# Shaping a minibinder for 2-ODD-C23.2

The target was homoarginine-6-hydroxylase 2-ODD-C23.2 from Arabidopsis thaliana.

Target sequence: MVIYHRKVVFTYVRAKRFYHFLNIEMVTDFKSLLPVIDISPLLAKCDDFDMAEDAGVVEVVGKLDRACRDVGFFYVIGHGISDDLINKVKEMTHQFFELPYEEKLKIKITPTAGYRGYQRIGVNFTSGKQDMHEAIDCYREFKQGKHGDIGKVLEGPNQWPGNPQEYKDLMEKYIKLCTDLSRNILRGISLALGGSPYEFEGKMLRDPFWVMRIIGYPGVNQENVIGCGAHTDYGLLTLINQDDDKTALQVKNVDGDWIPAIPIPGSFICNIGDMLTILSNGVYQSTLHKVINNSPKYRVCVAFFYETNFEAEVEPLDIFKEKHPRKETSQVAKRVVYGQHLINKVLTTFANLVENS

Starting binder: SEELIKQAEWLLLDVKYLIFEARMLMEQGDLEEARRLLQEATELINKAQEIVDRALKLNPDSEEAKRLLEEVKKLIDRLEQLLEEIKN

A model of the two together, with the target as the first chain:
Amino acid sequence: MVIYHRKVVFTYVRAKRFYHFLNIEMVTDFKSLLPVIDISPLLAKCDDFDMAEDAGVVEVVGKLDRACRDVGFFYVIGHGISDDLINKVKEMTHQFFELPYEEKLKIKITPTAGYRGYQRIGVNFTSGKQDMHEAIDCYREFKQGKHGDIGKVLEGPNQWPGNPQEYKDLMEKYIKLCTDLSRNILRGISLALGGSPYEFEGKMLRDPFWVMRIIGYPGVNQENVIGCGAHTDYGLLTLINQDDDKTALQVKNVDGDWIPAIPIPGSFICNIGDMLTILSNGVYQSTLHKVINNSPKYRVCVAFFYETNFEAEVEPLDIFKEKHPRKETSQVAKRVVYGQHLINKVLTTFANLVENS
Amino acid sequence: SEELIKQAEWLLLDVKYLIFEARMLMEQGDLEEARRLLQEATELINKAQEIVDRALKLNPDSEEAKRLLEEVKKLIDRLEQLLEEIKN
Repeated sequence: MVIYHRKVVFTYVRAKRFYHFLNIEMVTDFKSLLPVIDISPLLAKCDDFDMAEDAGVVEVVGKLDRACRDVGFFYVIGHGISDDLINKVKEMTHQFFELPYEEKLKIKITPTAGYRGYQRIGVNFTSGKQDMHEAIDCYREFKQGKHGDIGKVLEGPNQWPGNPQEYKDLMEKYIKLCTDLSRNILRGISLALGGSPYEFEGKMLRDPFWVMRIIGYPGVNQENVIGCGAHTDYGLLTLINQDDDKTALQVKNVDGDWIPAIPIPGSFICNIGDMLTILSNGVYQSTLHKVINNSPKYRVCVAFFYETNFEAEVEPLDIFKEKHPRKETSQVAKRVVYGQHLINKVLTTFANLVENS
Repeated sequence: SEELIKQAEWLLLDVKYLIFEARMLMEQGDLEEARRLLQEATELINKAQEIVDRALKLNPDSEEAKRLLEEVKKLIDRLEQLLEEIKN
């Protein structure tokens, strides 16, 4: 008890100094902080067949387990993606959103564009409330016919901005790195749940779909403007790359309190989604979060969503049902077909967008 | 081609999964089932090697195919080690 208490207090004091160095106001209650996890030991071994036995991996896995059982949100550092790339993604996104409206409309979301492209400020709603943001919706590209009639809706290329000219190449490189990073984090999460490293790379999970939302939040002159209403993410894992100097993301903790996700330069914010909740047999719960804007400054957020295979039928994995049996009458959501759910959301969102344009 | 590389990567993933399960079975003393999984992994690694060799013939400078060839060699060595441990 005493040794554990002293270690926790010492870690809290160092975290407080770190946030002060970044000119971030710290909360005094340690329960109000999101965990910061250095995953470099995991990444150093994640391709080795004996990674589960490495002492550094074991330490990271323990931190992932605690974070996913508690708030379901954490910062990722030591991820190996350069600060230059992370910042260029945000800088070029700022440049695009600063263009005249008519230029942004050249890549407007349409059904013939596979529901990919630009959405103007104010056409998105969450739980019936207007979201004050603009966005570019991007999805993994796939060969015509690969996903049958259901997938036909999303066929075609993403609509990347032509200005800045390098935007497409930058974002495709970034997407590849985020896909690899997410897979490697999920190997750690698989170990944390007591499985092999590869439980999230089974036949219906090893060719993951992905979604990217490139989001701009206009500056506001009043408090508590809803940038994005409260929701959980649908997939497995989300990587959030956001502007460093503006705190707008709020996360609902296990006590039901909304806590701020204060940006840490060079980190990703990472959270678990609904499909991971199902696959883990409910051990890890997806987390409600929202964006509340109080800043007169424009804020960019690039969200990468690592999903299942498009045609995955998602149910609790047998190994996690065995290792983490649910008590009594606990009901797990019935089998979910990921691609059908995604298409239903895409079509519903677009119908609402057209209705409110 | 990229399709050959993806096929090989998925086969090697199946091999690593089978090795992990076999090791757990060996620790539990179920050596007959462990041997069966390692023999299946051997069949898959041989198939993966053929695919990687084809990828290298198509593009000898492929860094991805070269990386996969090294991984194949490491996994073959590990499979031989584990099969020998079961004998003893």

All structures and binding changes described here were predicted by computer, not observed in an experiment.

## The first helix and the target's R206 and Y198

The first step changed the binder from D to E at position 14 and from R to E at position 67. D14, on helix 1, formed a salt bridge with the target's R206, while R67, on helix 3, had no stable partner. The pair was predicted to be strongly affinity-reducing. E14 only grazed R206, and E67 made no lasting contact. The longer glutamate may have misplaced the charge, though either replacement could have been responsible. The starting design remained the reference, the best so far.

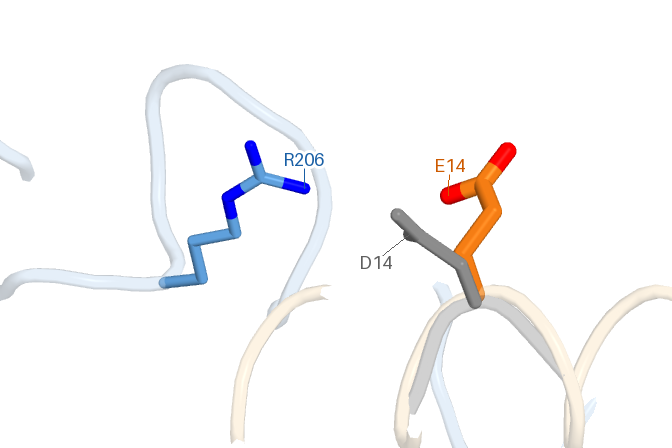
D to E at position 14 beside the target's R206, with the old side chain in gray, the new one in orange and the target in blue. Each close-up shows one of several predicted models, with close polar atoms joined by dashes; the description keeps to bonds found in a majority of the models.

The next step paired D to E at position 14 with I to M at position 19, a helix 1 site without a steady target contact. The modelled complex bound slightly less tightly than the reference. E14 lost R206, but the binder's M19, R23 and L82 settled against the target's F49, and its K6 formed a salt bridge with the target's D207. These gains may have offset part of the loss. Neither replacement was kept.

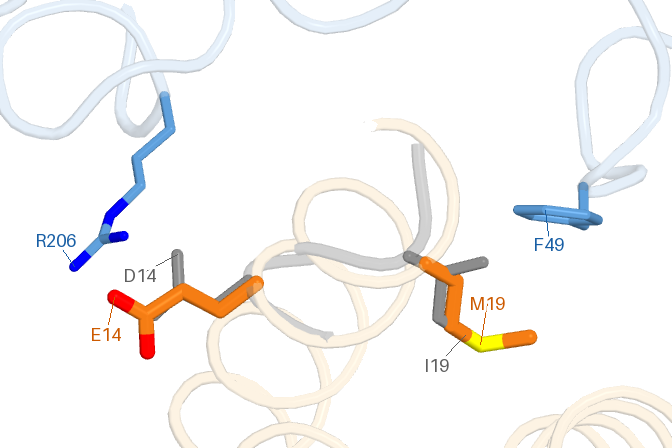
D to E at position 14 and I to M at position 19, with the target's F49 and R206.

Then came L to I at position 13, where leucine lay against the target's Y198, E201 and R206. Predicted affinity rose as a result, and this design became the reference. I13 retained Y198 and E201. Nearby, the binder's K16 gained a hydrogen bond to the backbone of the target's D47, while its Y17 left Y198. Isoleucine branches closer to the backbone than leucine, which perhaps let the helix sit more favorably against the target's loops.

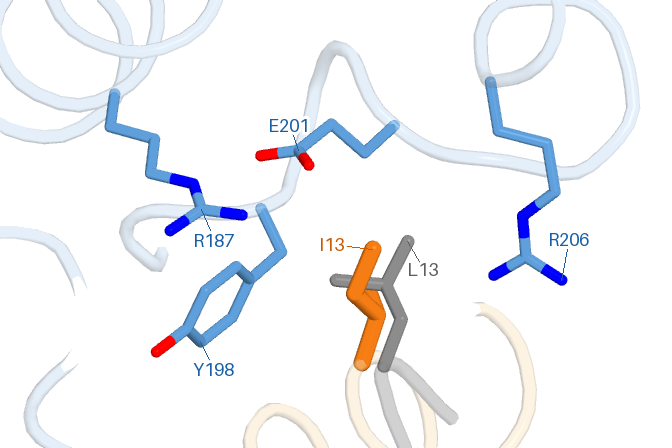
L to I at position 13, with the target's R187, Y198, E201 and R206.

## Along the first helix and around its edges

F to W at position 20 enlarged a binder ring that rested on the target's S196 and P197. Computed engagement remained about steady, and F20 stayed. The tryptophan additionally reached the target's A52 and L191, and salt bridges appeared elsewhere with the target's D50 and K176. The contacts did not explain why this broader interface brought no benefit.

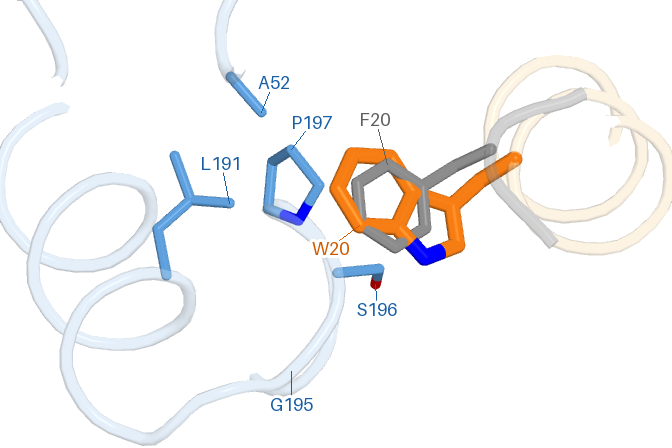
F to W at position 20, with the target's A52, L191, G195, S196 and P197.

The following step combined I to L at position 13, D to E at position 14 and E to R at position 27. In the reference, I13 touched the target's Y198 and E201, D14 paired with its R206, and E27 sat near its similarly charged E53. With these applied, binding was expected to weaken sharply, and the set was dropped. R27 formed a salt bridge with E53 and L13 kept the same partners, but E14 lost R206. Any benefit from the new charge pair was apparently outweighed.

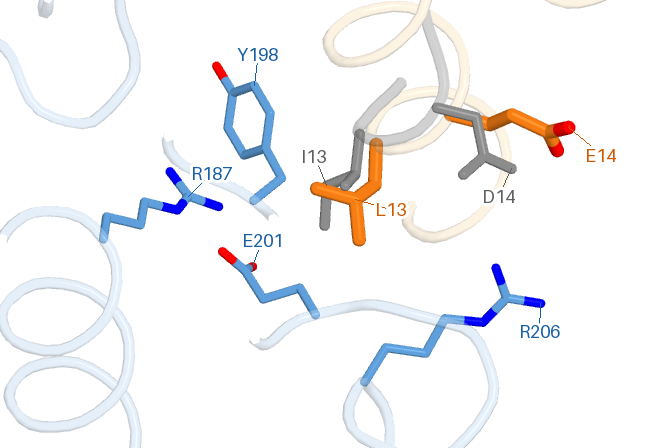
I to L at position 13 and D to E at position 14, with the target's R187, Y198, E201 and R206.

The same replacements at positions 13 and 14 were next joined by M to Y at position 24, where methionine had no consistent target contact. Carrying all three, the binder formed a far weaker predicted interaction than the reference. It could not be placed on the target with confidence, so no structural explanation could be trusted. The reference stood.

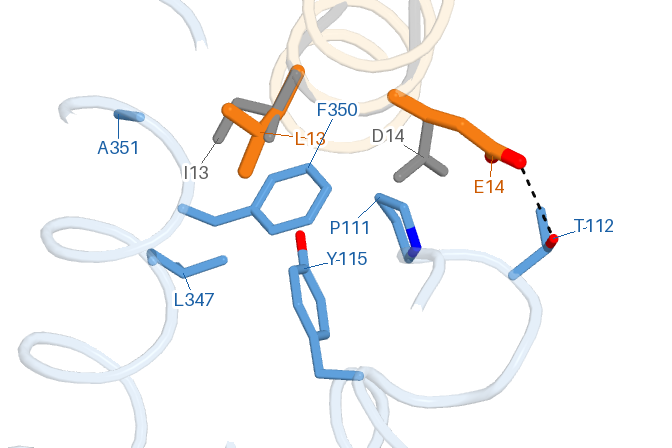
I to L at position 13 and D to E at position 14, with the old binder overlaid on the new pose and the target's P111, T112, Y115, L347, F350 and A351 drawn.

Another step combined that pair with Q to R at position 81, a helix 3 site with no regular partner on the target. The prediction was a large loss of affinity, and nothing was carried forward. L13 touched the target's Y198, E201 and R206, but E14 merely brushed R206 and R81 found no partner. Suspicion again fell on the shared pair.

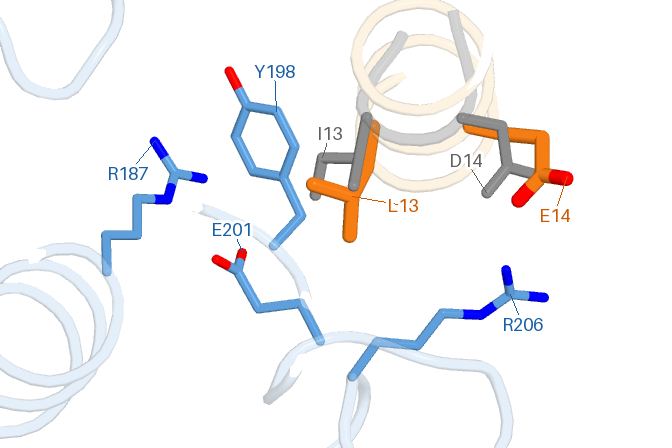
I to L at position 13 and D to E at position 14, near the target's R187, Y198, E201 and R206.

E to W at position 9, where glutamate made no steady contact, was then tried with the same pair. This complex was modelled as binding much less tightly than the reference and was set aside. W9 skimmed the target's R183 and R187, and this time E14 did keep the salt bridge with R206. A broken bridge therefore could not account for every setback in this series. Glutamate at position 14 was never tested alone, so its own cost stayed uncertain.

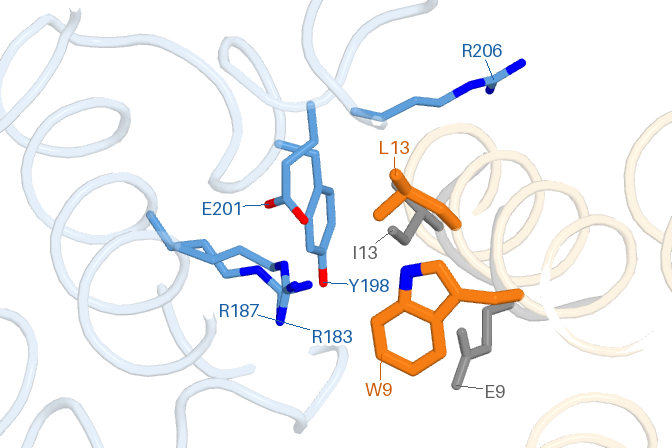
I to L at position 13 and E to W at position 9, with the target's R183, R187, Y198, E201 and R206.

## The target's loops at E199 and F49

The next replacements were V to I at position 15 and E to Y at position 21, both on helix 1. V15 had no stable target contact, while E21 lay near the target's E199, another acid. Affinity was gained in the prediction, making this the new reference. Y21 leaned on the target's S196 and hydrogen-bonded to both its backbone and E199, and the binder's Y17 shifted from S196 to Y198. I15 made no steady contact. Trading repulsion for hydrogen bonds was the likelier explanation, although the tyrosine was not tested separately.

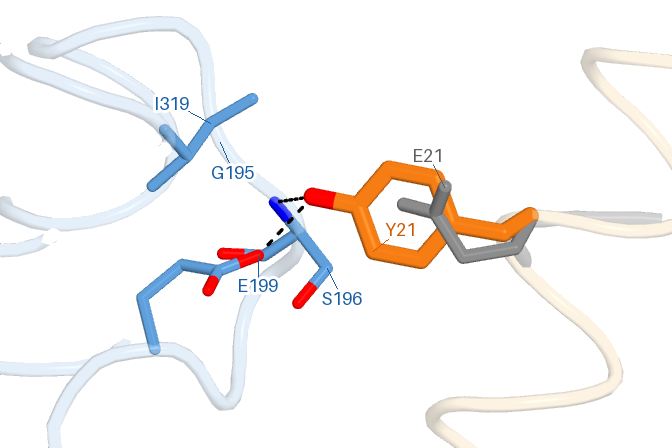
E to Y at position 21, with the target's G195, S196, E199 and I319.

I to V at position 15 followed, together with L to A at position 75 and Q to R at position 81. Of the old residues, only L75 on helix 3 held a target contact, with F49. Modelled engagement intensified slightly, and all three entered the reference. A75 still touched F49, now joined by the binder's I19, while V15 and R81 had no partners. The binder's R23 gained a salt bridge with the target's D50, and its W10 a hydrogen bond to the backbone of R206. The smaller alanine may have allowed a closer fit, but the gain belonged to the set.

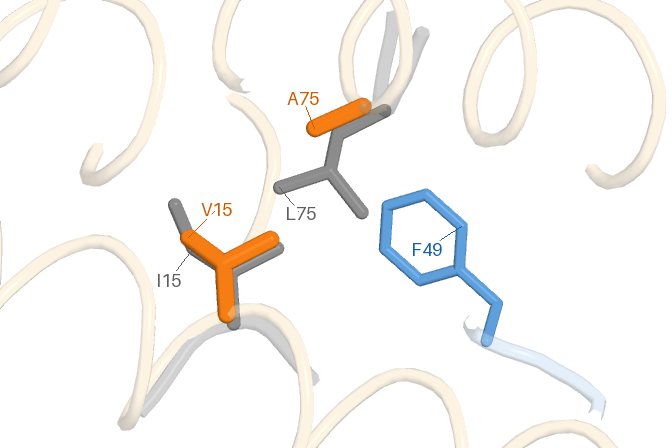
L to A at position 75 and I to V at position 15, with the target's F49.

## The face toward the target's R183, R206 and D207

One step brought W to K at position 10, D to Y at position 14 and K to F at position 74. W10 lay across the target's R206 and D207, D14 paired with R206, and K74 hardly reached F49. Binding was predicted to weaken greatly, so the reference was unchanged. K10 kept a backbone hydrogen bond with R206 but lost D207, Y14 rested on the target's K203, and F74 met F49. Removing an acid and adding a positive charge beside an arginine plausibly hurt, though the effects could not be separated.

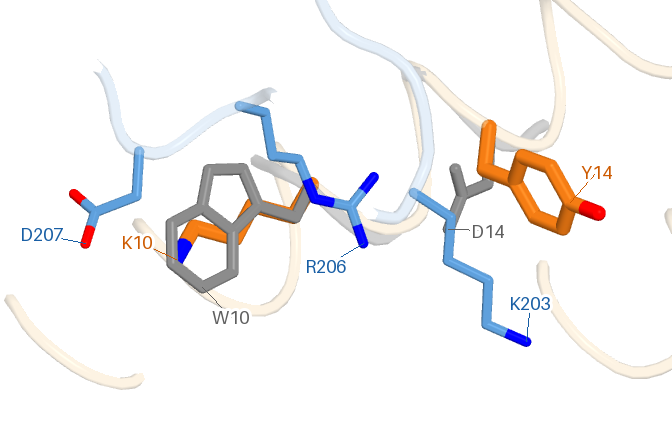
W to K at position 10 and D to Y at position 14, with the target's K203, R206 and D207.

Next were W to Y at position 10, I to Y at position 13 and F to T at position 20. On the target, W10 covered R206 and D207, I13 covered Y198 and E201, and F20 covered S196 and P197. The computed interaction was far weaker than that of the reference, and the variant was dropped. Y10 and Y13 made hydrogen bonds to the target's D207 and R183, respectively. However, Y13 left Y198, T20 missed P197, and the binder's K16 and Y21 lost their bonds to the target backbone. New polar contacts seemingly could not make up for the lost fit.

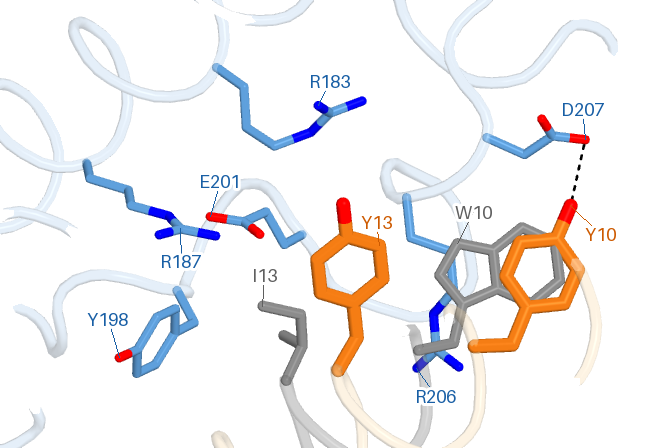
I to Y at position 13 and W to Y at position 10, with the target's R183, R187, Y198, E201, R206 and D207.

E to D at position 9 was combined with I to V at position 13 and R to Q at position 81. Among these, only I13 had steady target partners, Y198 and E201. The set was predicted to be roughly affinity-neutral and was not adopted. V13 preserved both contacts, and D9 formed a salt bridge with the target's R183. Valine shares isoleucine's branching near the backbone, which may explain why it was tolerated.

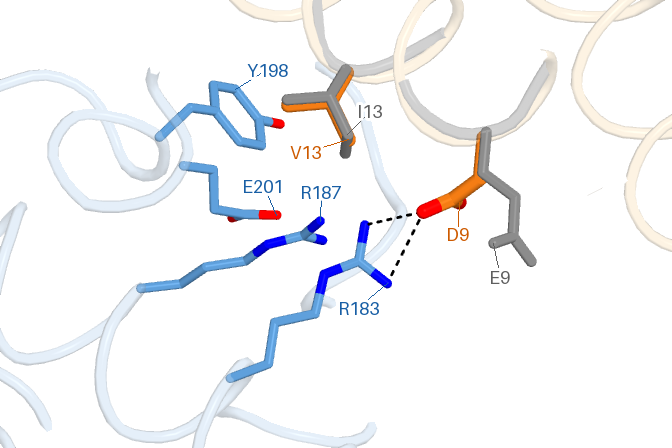
I to V at position 13 and E to D at position 9, with the target's R183, R187, Y198 and E201.

E to D at position 9 and R to Q at position 81 were also tried with V to I at position 15. None of the old residues touched the target consistently. The modelled complex bound about as tightly as the reference, which was retained. The new residues also lacked steady contacts, and the binder's I13 slipped off the target's Y198. The bridge from D9 to R183 did not recur, suggesting it was marginal.

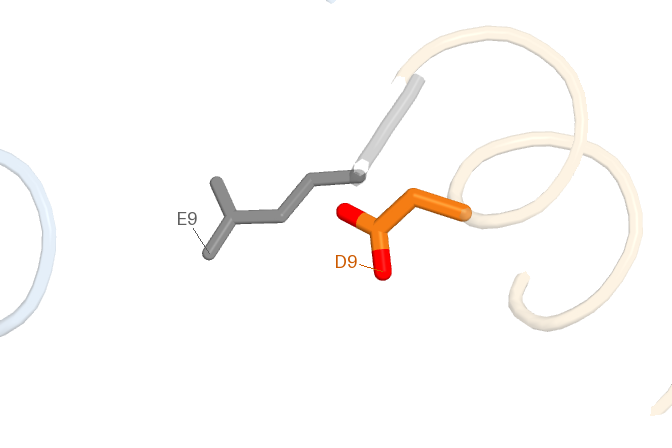
E to D at position 9, with no target residue near enough to be drawn.

## The whole interface

The best design was predicted to bind far better than the start, with a confidently modelled interface. It carried L to I at position 13, E to Y at position 21, L to A at position 75 and Q to R at position 81.

Final binder: SEELIKQAEWLLIDVKYLIFYARMLMEQGDLEEARRLLQEATELINKAQEIVDRALKLNPDSEEAKRLLEEVKKAIDRLERLLEEIKN

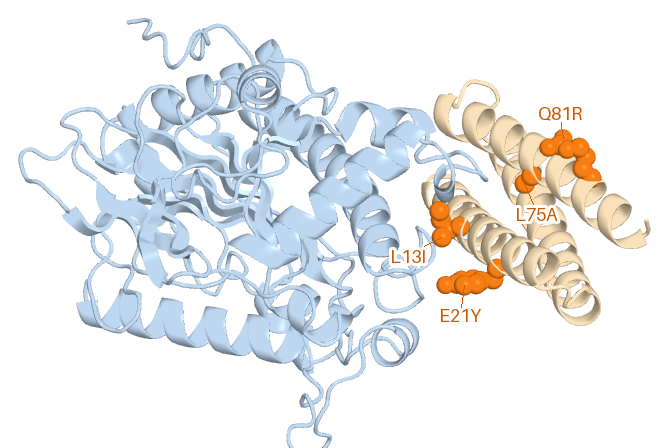
The final complex, with the target in pale blue, the binder in pale orange and side chains that differ from the start as orange spheres.

The predictions favored a binder whose first helix lay along the target's loop residues from S196 to D207. That meant tryptophan at position 10 and aspartate at 14 around R206, isoleucine or perhaps valine at 13 against Y198 and E201, an aromatic ring at 20 over P197, and tyrosine rather than an acid at 21 beside E199. The target's F49 was met by the binder's I19, R78 and a small residue at 75, while the binder's R23 complemented the target's D50 and E53. Positions 15 and 81 appeared to matter little.

The predictions argued against leucine at position 13, and against combinations that lengthened or removed the acid at 14, put lysine at 10, or joined a bulky residue at 13 with a small one at 20. Extra contacts did not reliably improve predicted binding, particularly when they came at the expense of this central fit.